User: My target is a PAS fold-3 domain-containing protein from Candidatus Chloroploca, and I have a 70-residue minibinder for it.

Target: MHFVMTQHLPTTPDTDSRSQLRATINLSGSIVSLDGAWHQQLGWPAEGLLDTIFVTHVYPDDLEHVISAIHLAVSNEQPVRFRCRYSHYNNSYLPINWQAHFKLDTLYIELIGLLAR

Starting binder: MEELKEELERLLEEAESGEATEEQLDEIWAVYLRVFVRAVRMARRGEPVNWPEVFEMQRRYFELWIRARQ

The two are predicted to dock like this:
Amino acid sequence: MHFVMTQHLPTTPDTDSRSQLRATINLSGSIVSLDGAWHQQLGWPAEGLLDTIFVTHVYPDDLEHVISAIHLAVSNEQPVRFRCRYSHYNNSYLPINWQAHFKLDTLYIELIGLLAR
Amino acid sequence: MEELKEELERLLEEAESGEATEEQLDEIWAVYLRVFVRAVRMARRGEPVNWPEVFEMQRRYFELWIRARQ
């Protein structure tokens, strides 16, 4: 279940917001807003992912631990890190390191992702 | 799949009718996860999936969970 703890990458110093993937999802898991480098990193056109379900773009073998991480983010009220292969617009998959943070005041889950290095 | 969805519906209705216990919520999530993973596998095989229904069950679970924290 614990995907994020020791995912080994070389140094990950690049927290530059220009390379981030940012998404906000509602409790149904639907993407209500996107920001950041979705086109540059994963090839998605600006509206290509809006109103789709975030986890349906996850590589199938990663689905269980991703859904579990999102569940934990909601139930534990703490940011949760996880890693999954996520779909590029060309139907390939790239590994992304994610942080999910549930916001009780809006009932949205904020997701920040970086390509895994 | 239909048996899993029927079980999940029963669990959700039962929890919604009163104050859901932590044990009920854990069970609902476990069954929901199985429903969701099977739905994705069905879609990969080209079988039709009622995605609105699947996502509505997820929303109902989270509403129960949030309610239980109050």

Where does the binder sit?

Model: Its second and third helices lie against a largely helical stretch of the target, from about Val55 to Ser75, and reach the target loop carrying Leu27 and Ser28. Every structure and binding outcome here is computed, not measured.

User: Each round alters the baseline, the best binder so far. Binder Gln58 hydrogen-bonds to the backbone of target Leu27, which binder Glu63 only grazes. What would you expect from p.Gln58Pro with p.Glu63Ser?

Model: Expect weaker binding, likely. No reliable pose emerges. Proline cannot donate that hydrogen bond and may distort the helix, though the two effects are not separated.

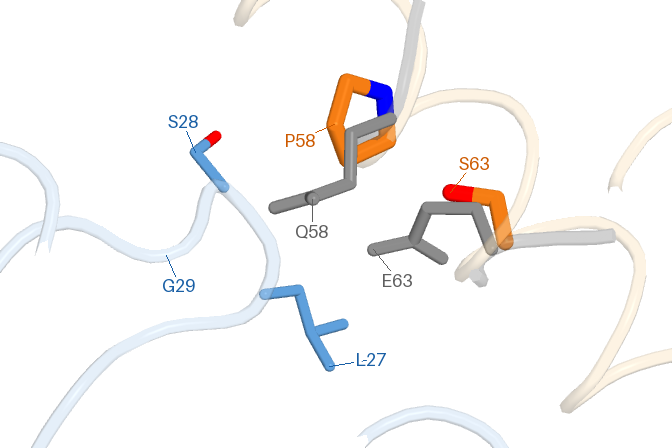
Changes p.Gln58Pro and p.Glu63Ser on the baseline pose near target Leu27, with old side chains gray, new ones orange and target residues blue. Here and below, any dashes link polar atoms that lie close in one sampled model; only those that persist from model to model count as bonds in the text.

User: Binder Tyr61 rests against target His71 and hydrogen-bonds to it. Would the design bind better or worse after p.Tyr61Val?

Model: Worse, the prediction says, and its placement is uncertain. Valine has no hydroxyl and is probably too short to reach the histidine.

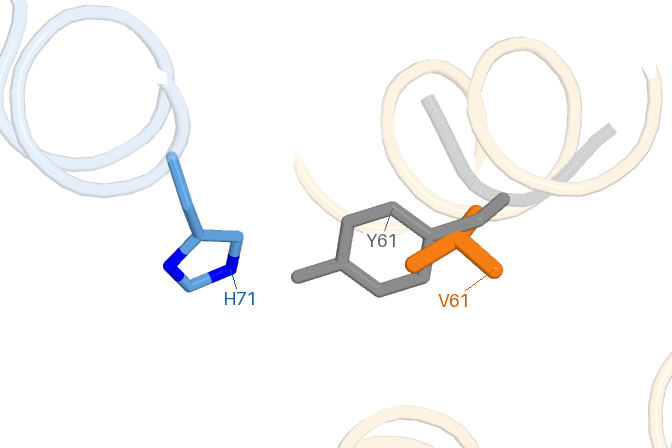
Change p.Tyr61Val beside target His71.

User: Binder Phe62 nestles among target Leu27, His71 and Val74. With p.Phe62Ala, would the complex be more or less stable?

Model: Less stable in the model, with no dependable pose. A methyl group presumably leaves the ring's space empty.

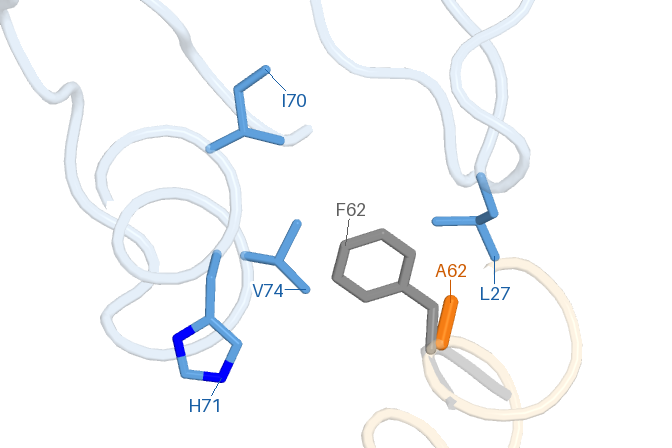
Change p.Phe62Ala on the baseline pose, among target Leu27, His71 and Val74.

User: Binder Leu33 leans on target Ile67. What would you expect from p.Leu33Glu?

Model: Expect roughly unchanged binding, so the baseline stays. The glutamate makes no lasting target contact, suggesting that the leucine contributes little.

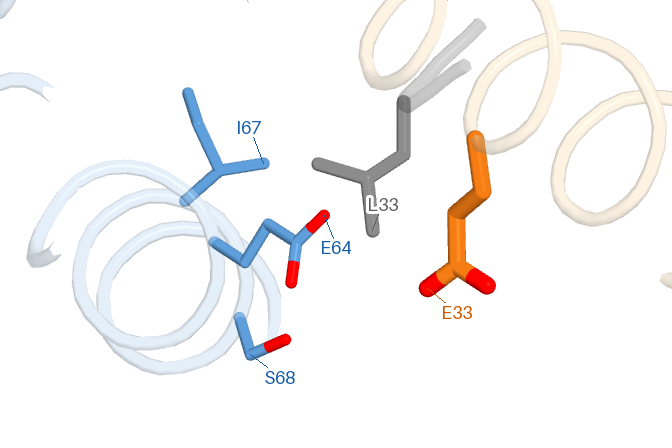
Change p.Leu33Glu near target Glu64 and Ile67.

User: Binder Arg59 lies against target Ser28. Is binding better or worse after p.Arg59Met?

Model: Predicted to be worse, without a clear pose. Arginine's polar tip may suit this loop better than a nonpolar chain does.

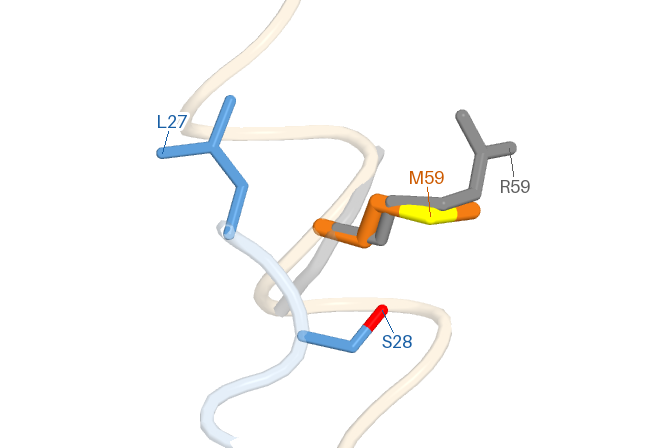
Change p.Arg59Met beside target Leu27 and Ser28.

User: Binder Val40 touches target Leu63. Would p.Val40Met make the complex more or less stable?

Model: About equally stable, as computed, and it is not kept. The pose is uncertain, so contacts cannot explain the tie.

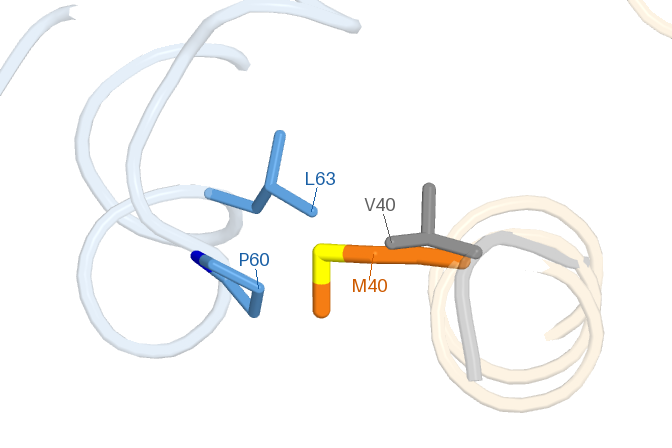
Change p.Val40Met on the baseline pose, near target Pro60 and Leu63.

User: Binder Trp65 covers target Val74 and Ser75, while binder Ile66 meets target Phe102. What would you expect from p.Trp65Glu with p.Ile66Met?

Model: Expect weaker binding, likely, with no settled placement. A charge beside the target's valine could be costly, but the methionine may share the blame.

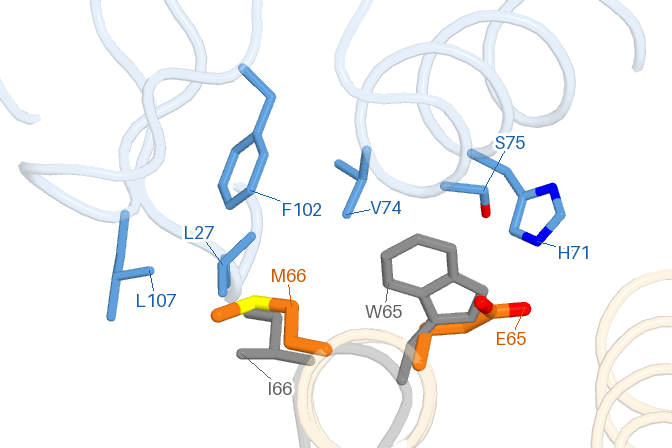
Changes p.Trp65Glu and p.Ile66Met near target Val74, Ser75 and Phe102.

User: Binder Arg44 rests on target Pro60, and binder Gln58 bonds to the backbone of target Leu27. Better or worse after p.Arg44Lys with p.Gln58Asp?

Model: Worse, by prediction, and the pose is unresolved. Aspartate is shorter than glutamine and lacks its hydrogen-bond donor, a plausible cause, although the lysine may also matter.

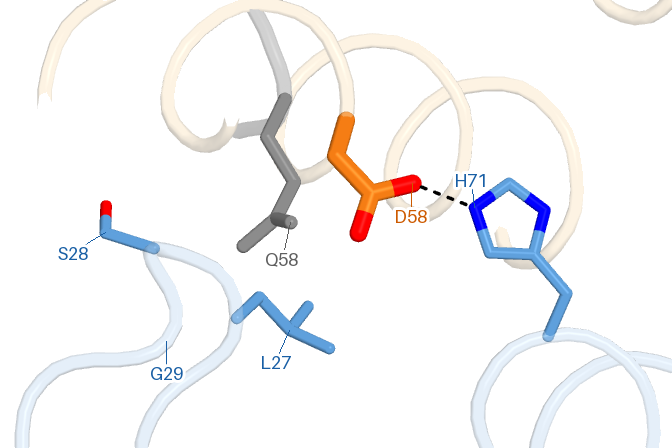
Change p.Gln58Asp near target Leu27, Ser28 and Gly29.

User: Binder Leu33, Gln58 and Trp65 meet the target at Ile67, Leu27 and the Val74–Ser75 pair, respectively. Is the complex more or less stable with p.Leu33Lys, p.Gln58Lys and p.Trp65Tyr?

Model: Less stable, as modelled, with no trustworthy pose. Losing the glutamine's backbone bond is again a suspect, but any of the three could contribute.

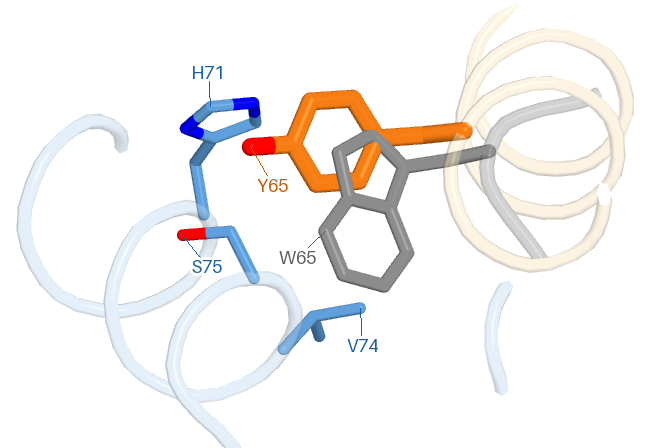
Change p.Trp65Tyr near target His71, Val74 and Ser75.

User: Binder Asn50 sits in a loop without a steady target partner, while binder Phe62 and Trp65 both touch target Val74. What would you expect from p.Asn50Asp, p.Phe62Tyr and p.Trp65Leu?

Model: Expect roughly unchanged binding, leaving the start as baseline. The new tyrosine keeps contact with target Leu27, His71 and Val74, the leucine touches target Ser75, and the aspartate stays unengaged. Binder Tyr61 loses its hydrogen bond to target His71. Retaining a ring may preserve the fit, or gains and losses may cancel.

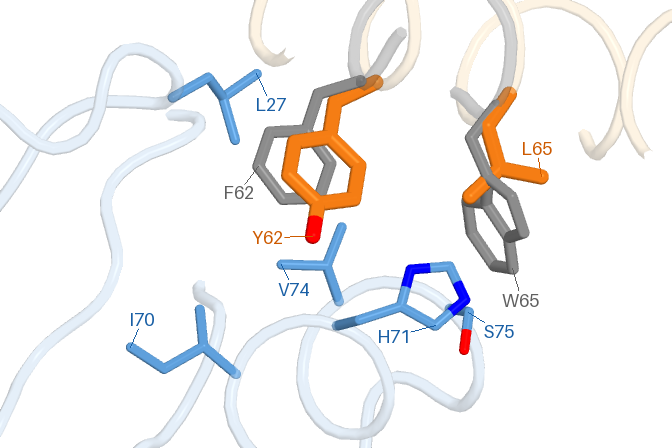
Changes p.Phe62Tyr and p.Trp65Leu near target Leu27, His71, Val74 and Ser75.

User: Is binding better or worse after p.Phe62Leu, replacing the ring against target Leu27, His71 and Val74?

Model: Worse in the prediction, with no firm pose. Leucine is hydrophobic too, so the ring's size and flatness seem to matter.

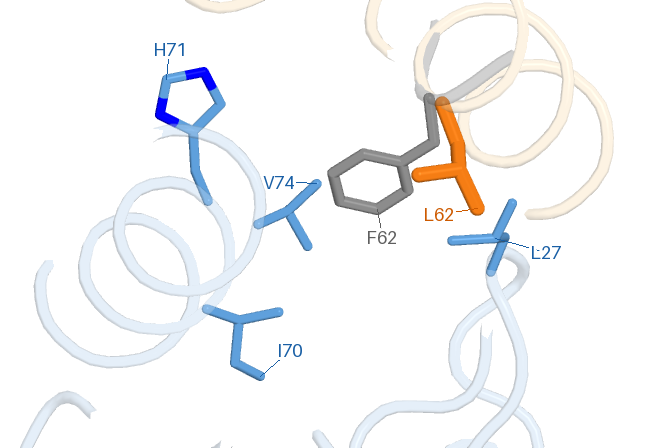
Change p.Phe62Leu on the baseline pose, among target Leu27, His71 and Val74.

User: Binder Leu33, Val40 and Arg59 touch target Ile67, Leu63 and Ser28, respectively. More or less stable with p.Leu33Ala, p.Val40Ile and p.Arg59Phe?

Model: Less stable, as computed, and not reliably placed. Since replacing the arginine alone also hurts, its loss is a reasonable but unproven explanation.

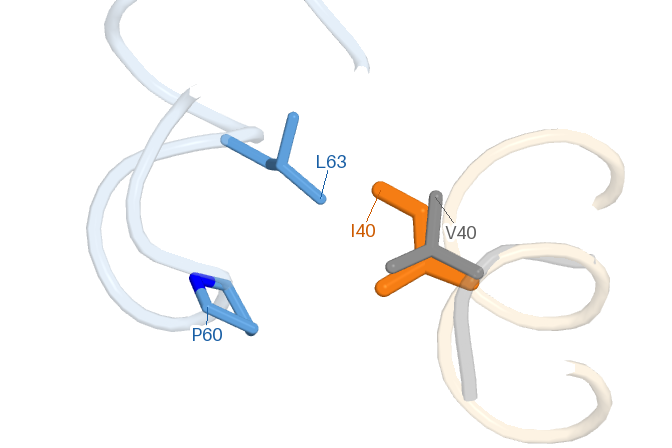
Change p.Val40Ile on the baseline pose, near target Pro60 and Leu63.

User: Binder Leu64 has no consistent target contact, and binder Trp65 lies over target Val74 and Ser75. What would you expect from p.Leu64Ile with p.Trp65Leu?

Model: Expect much stronger binding, probably. This becomes the baseline. Binder Leu65 keeps both contacts, Ile64 remains unengaged, and binder Ile66 now reaches target Val74. A smaller side chain may let the helix settle better. Still, p.Trp65Leu also appears in an earlier tie, so neither change earns sole credit.

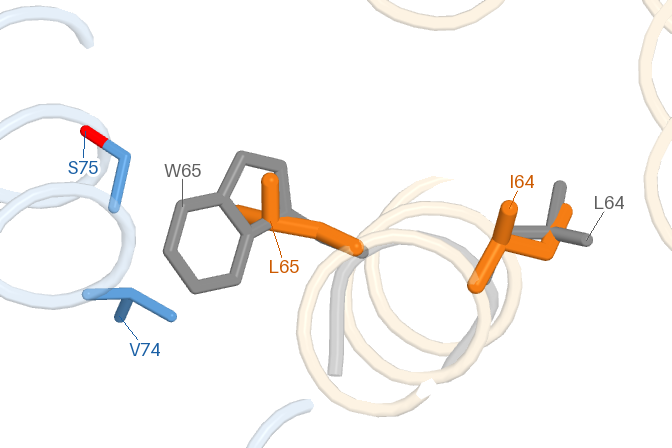
Changes p.Trp65Leu and p.Leu64Ile with target Val74 and Ser75.

User: In this baseline, binder Leu33 skims target Glu64 and Ile67, binder Glu63 touches target Leu27, and binder Arg69 hydrogen-bonds to the backbone of target Ser75. Better or worse after p.Leu33Phe, p.Glu63Leu and p.Arg69Lys?

Model: Better, by prediction, and all three carry forward. The phenylalanine presses against target Glu64 and Ile67, and the leucine and lysine keep their predecessors' contacts, though binder Phe55 leaves target Thr56. Fuller packing and a nonpolar neighbour for target Leu27 may both help.

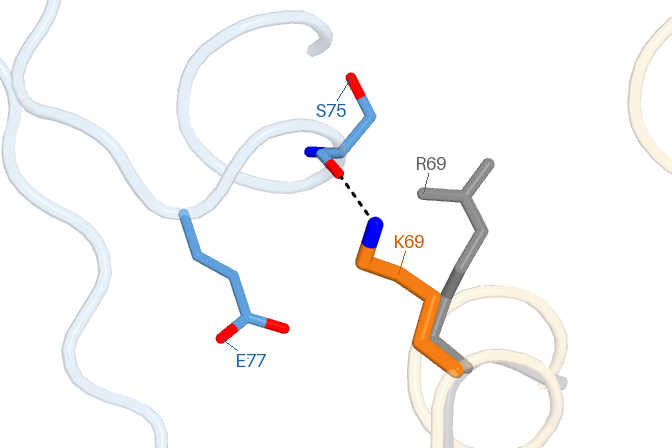
Change p.Arg69Lys near target Ser75 and Glu77.

User: Binder Phe55 sits on target Ile53 and Val55. If p.Phe55Pro went in, would the complex be more or less stable?

Model: About equally stable in the model, so it is not adopted. Proline touches target Ser28 and Ile53. Binder Trp29 gains target Ile67 and Ser68, and binder Phe36 trades target Leu63 for Val55. However, binder Arg44 loses a salt bridge to target Asp61, and binder Leu65 leaves target Val74. These shifts may offset each other.

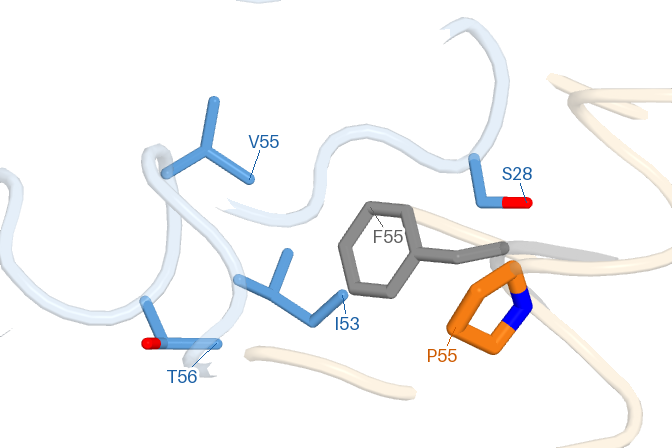
Change p.Phe55Pro near target Ser28, Ile53 and Val55.

User: Binder Phe62 now contacts target Leu27, Ile70, His71 and Val74. What would you expect from p.Phe62Ile?

Model: Expect much weaker binding, likely. No convincing pose appears. Like alanine and leucine, isoleucine probably cannot fill a space suited to an aromatic ring.

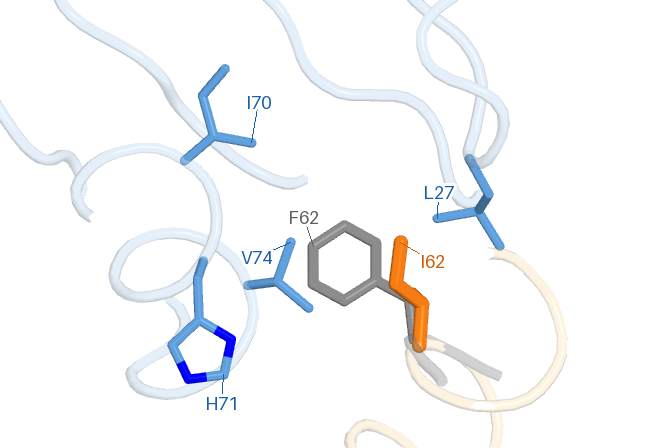
Change p.Phe62Ile among target Leu27, Ile70, His71 and Val74.

User: Binder Phe36 lies against target Leu63 and Ile67, and binder Arg59 against target Leu27 and Ser28. Better or worse after p.Phe36His with p.Arg59Asp?

Model: Far worse, as predicted, with the placement in doubt. Histidine brings polarity to a hydrophobic patch, while aspartate shortens the side chain and reverses its charge. Either could be responsible.

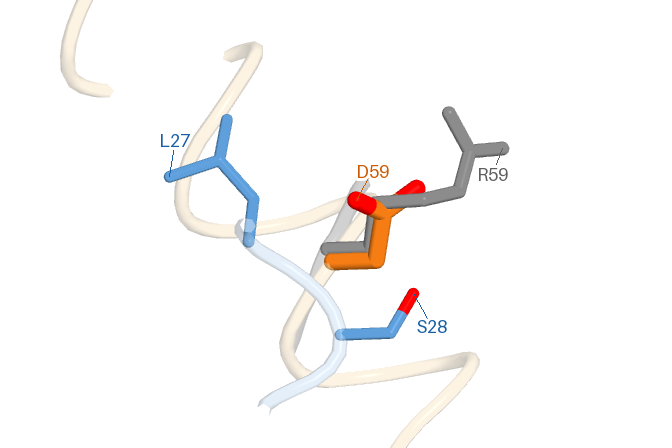
Change p.Arg59Asp beside target Leu27 and Ser28.

User: Binder Phe55 still rests on target Ile53 and Val55. Would p.Phe55Gln make the complex more or less stable?

Model: More stable, as computed, and this becomes the baseline. Glutamine touches target Ser28 and Ile53, and hydrogen-bonds to target Ser30 and the Ser28 backbone. Binder Trp29, Phe36 and Arg44 shift contacts as they do with proline, and binder Arg59 leaves target Ser28. Because proline gives similar shifts without a gain, the hydrogen bonds are the likely advantage.

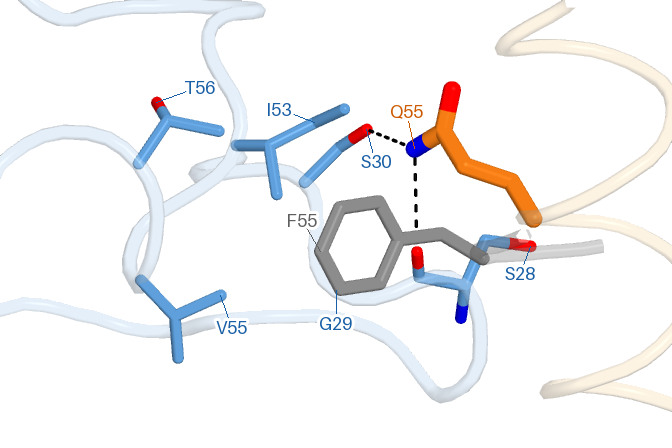
Change p.Phe55Gln near target Ser28, Ser30 and Ile53.

User: With binder Gln55 bonded to those serines and binder Arg59 against target Leu27, what would you expect from p.Gln55Thr with p.Arg59His?

Model: Expect weaker binding, likely. Threonine still touches target Ser28 and Ile53, and histidine touches target Leu27, but the replaced glutamine's hydrogen bonds vanish. Binder Gln58 gains one to the backbone of target Ser28, apparently without compensating. Threonine may be too short, though losing the arginine could also count.

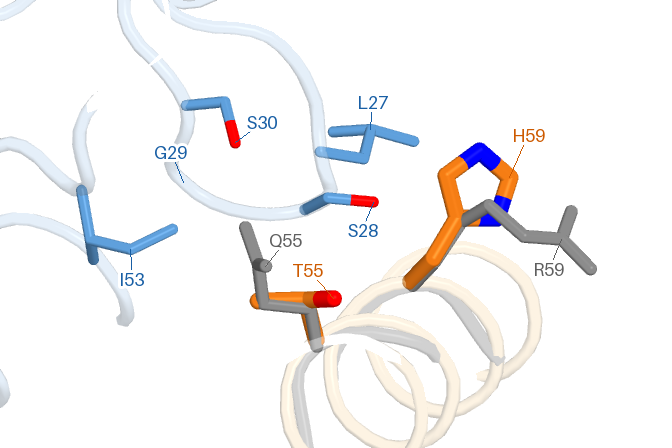
Changes p.Gln55Thr and p.Arg59His near target Leu27, Ser28, Ser30 and Ile53.

User: Which design comes out best overall?

Model: The one carrying p.Leu33Phe, p.Phe55Gln, p.Glu63Leu, p.Leu64Ile, p.Trp65Leu and p.Arg69Lys. It has a confidently modelled interface and is predicted to bind far better than the start.

Final binder: MEELKEELERLLEEAESGEATEEQLDEIWAVYFRVFVRAVRMARRGEPVNWPEVQEMQRRYFLILIRAKQ

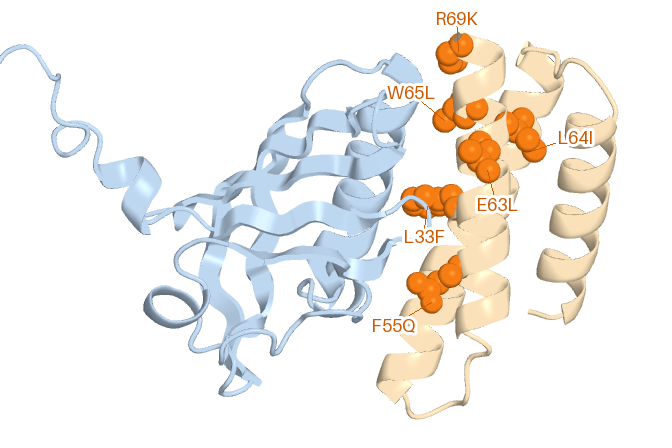
The whole final complex, with the target pale blue, the binder pale orange and side chains that differ from the start as orange spheres.

User: So what does this target want from a binder?

Model: The predictions favor an aromatic ring at binder position 62, set among target Leu27, His71 and Val74, beside a tyrosine at 61 that bonds to the histidine. Along the target's Leu27–Ser30 stretch, they favor long polar side chains: glutamine at binder position 55, arginine at 59 and probably glutamine at 58, which is never changed alone.

Combined changes give less certain support for hydrophobic packing around that core: binder Phe33 and Phe36 against target Ile67, binder Leu63 and Ile66 against target Leu27, and leucine at binder position 65 paired with isoleucine at 64. Binder positions 33 and 40 each tolerate a lone substitution.

The predictions argue against aliphatic residues at binder position 62, valine at 61 and replacing the arginine at 59. More tentatively, they disfavor giving up either glutamine, histidine at 36 and a negative charge at 65.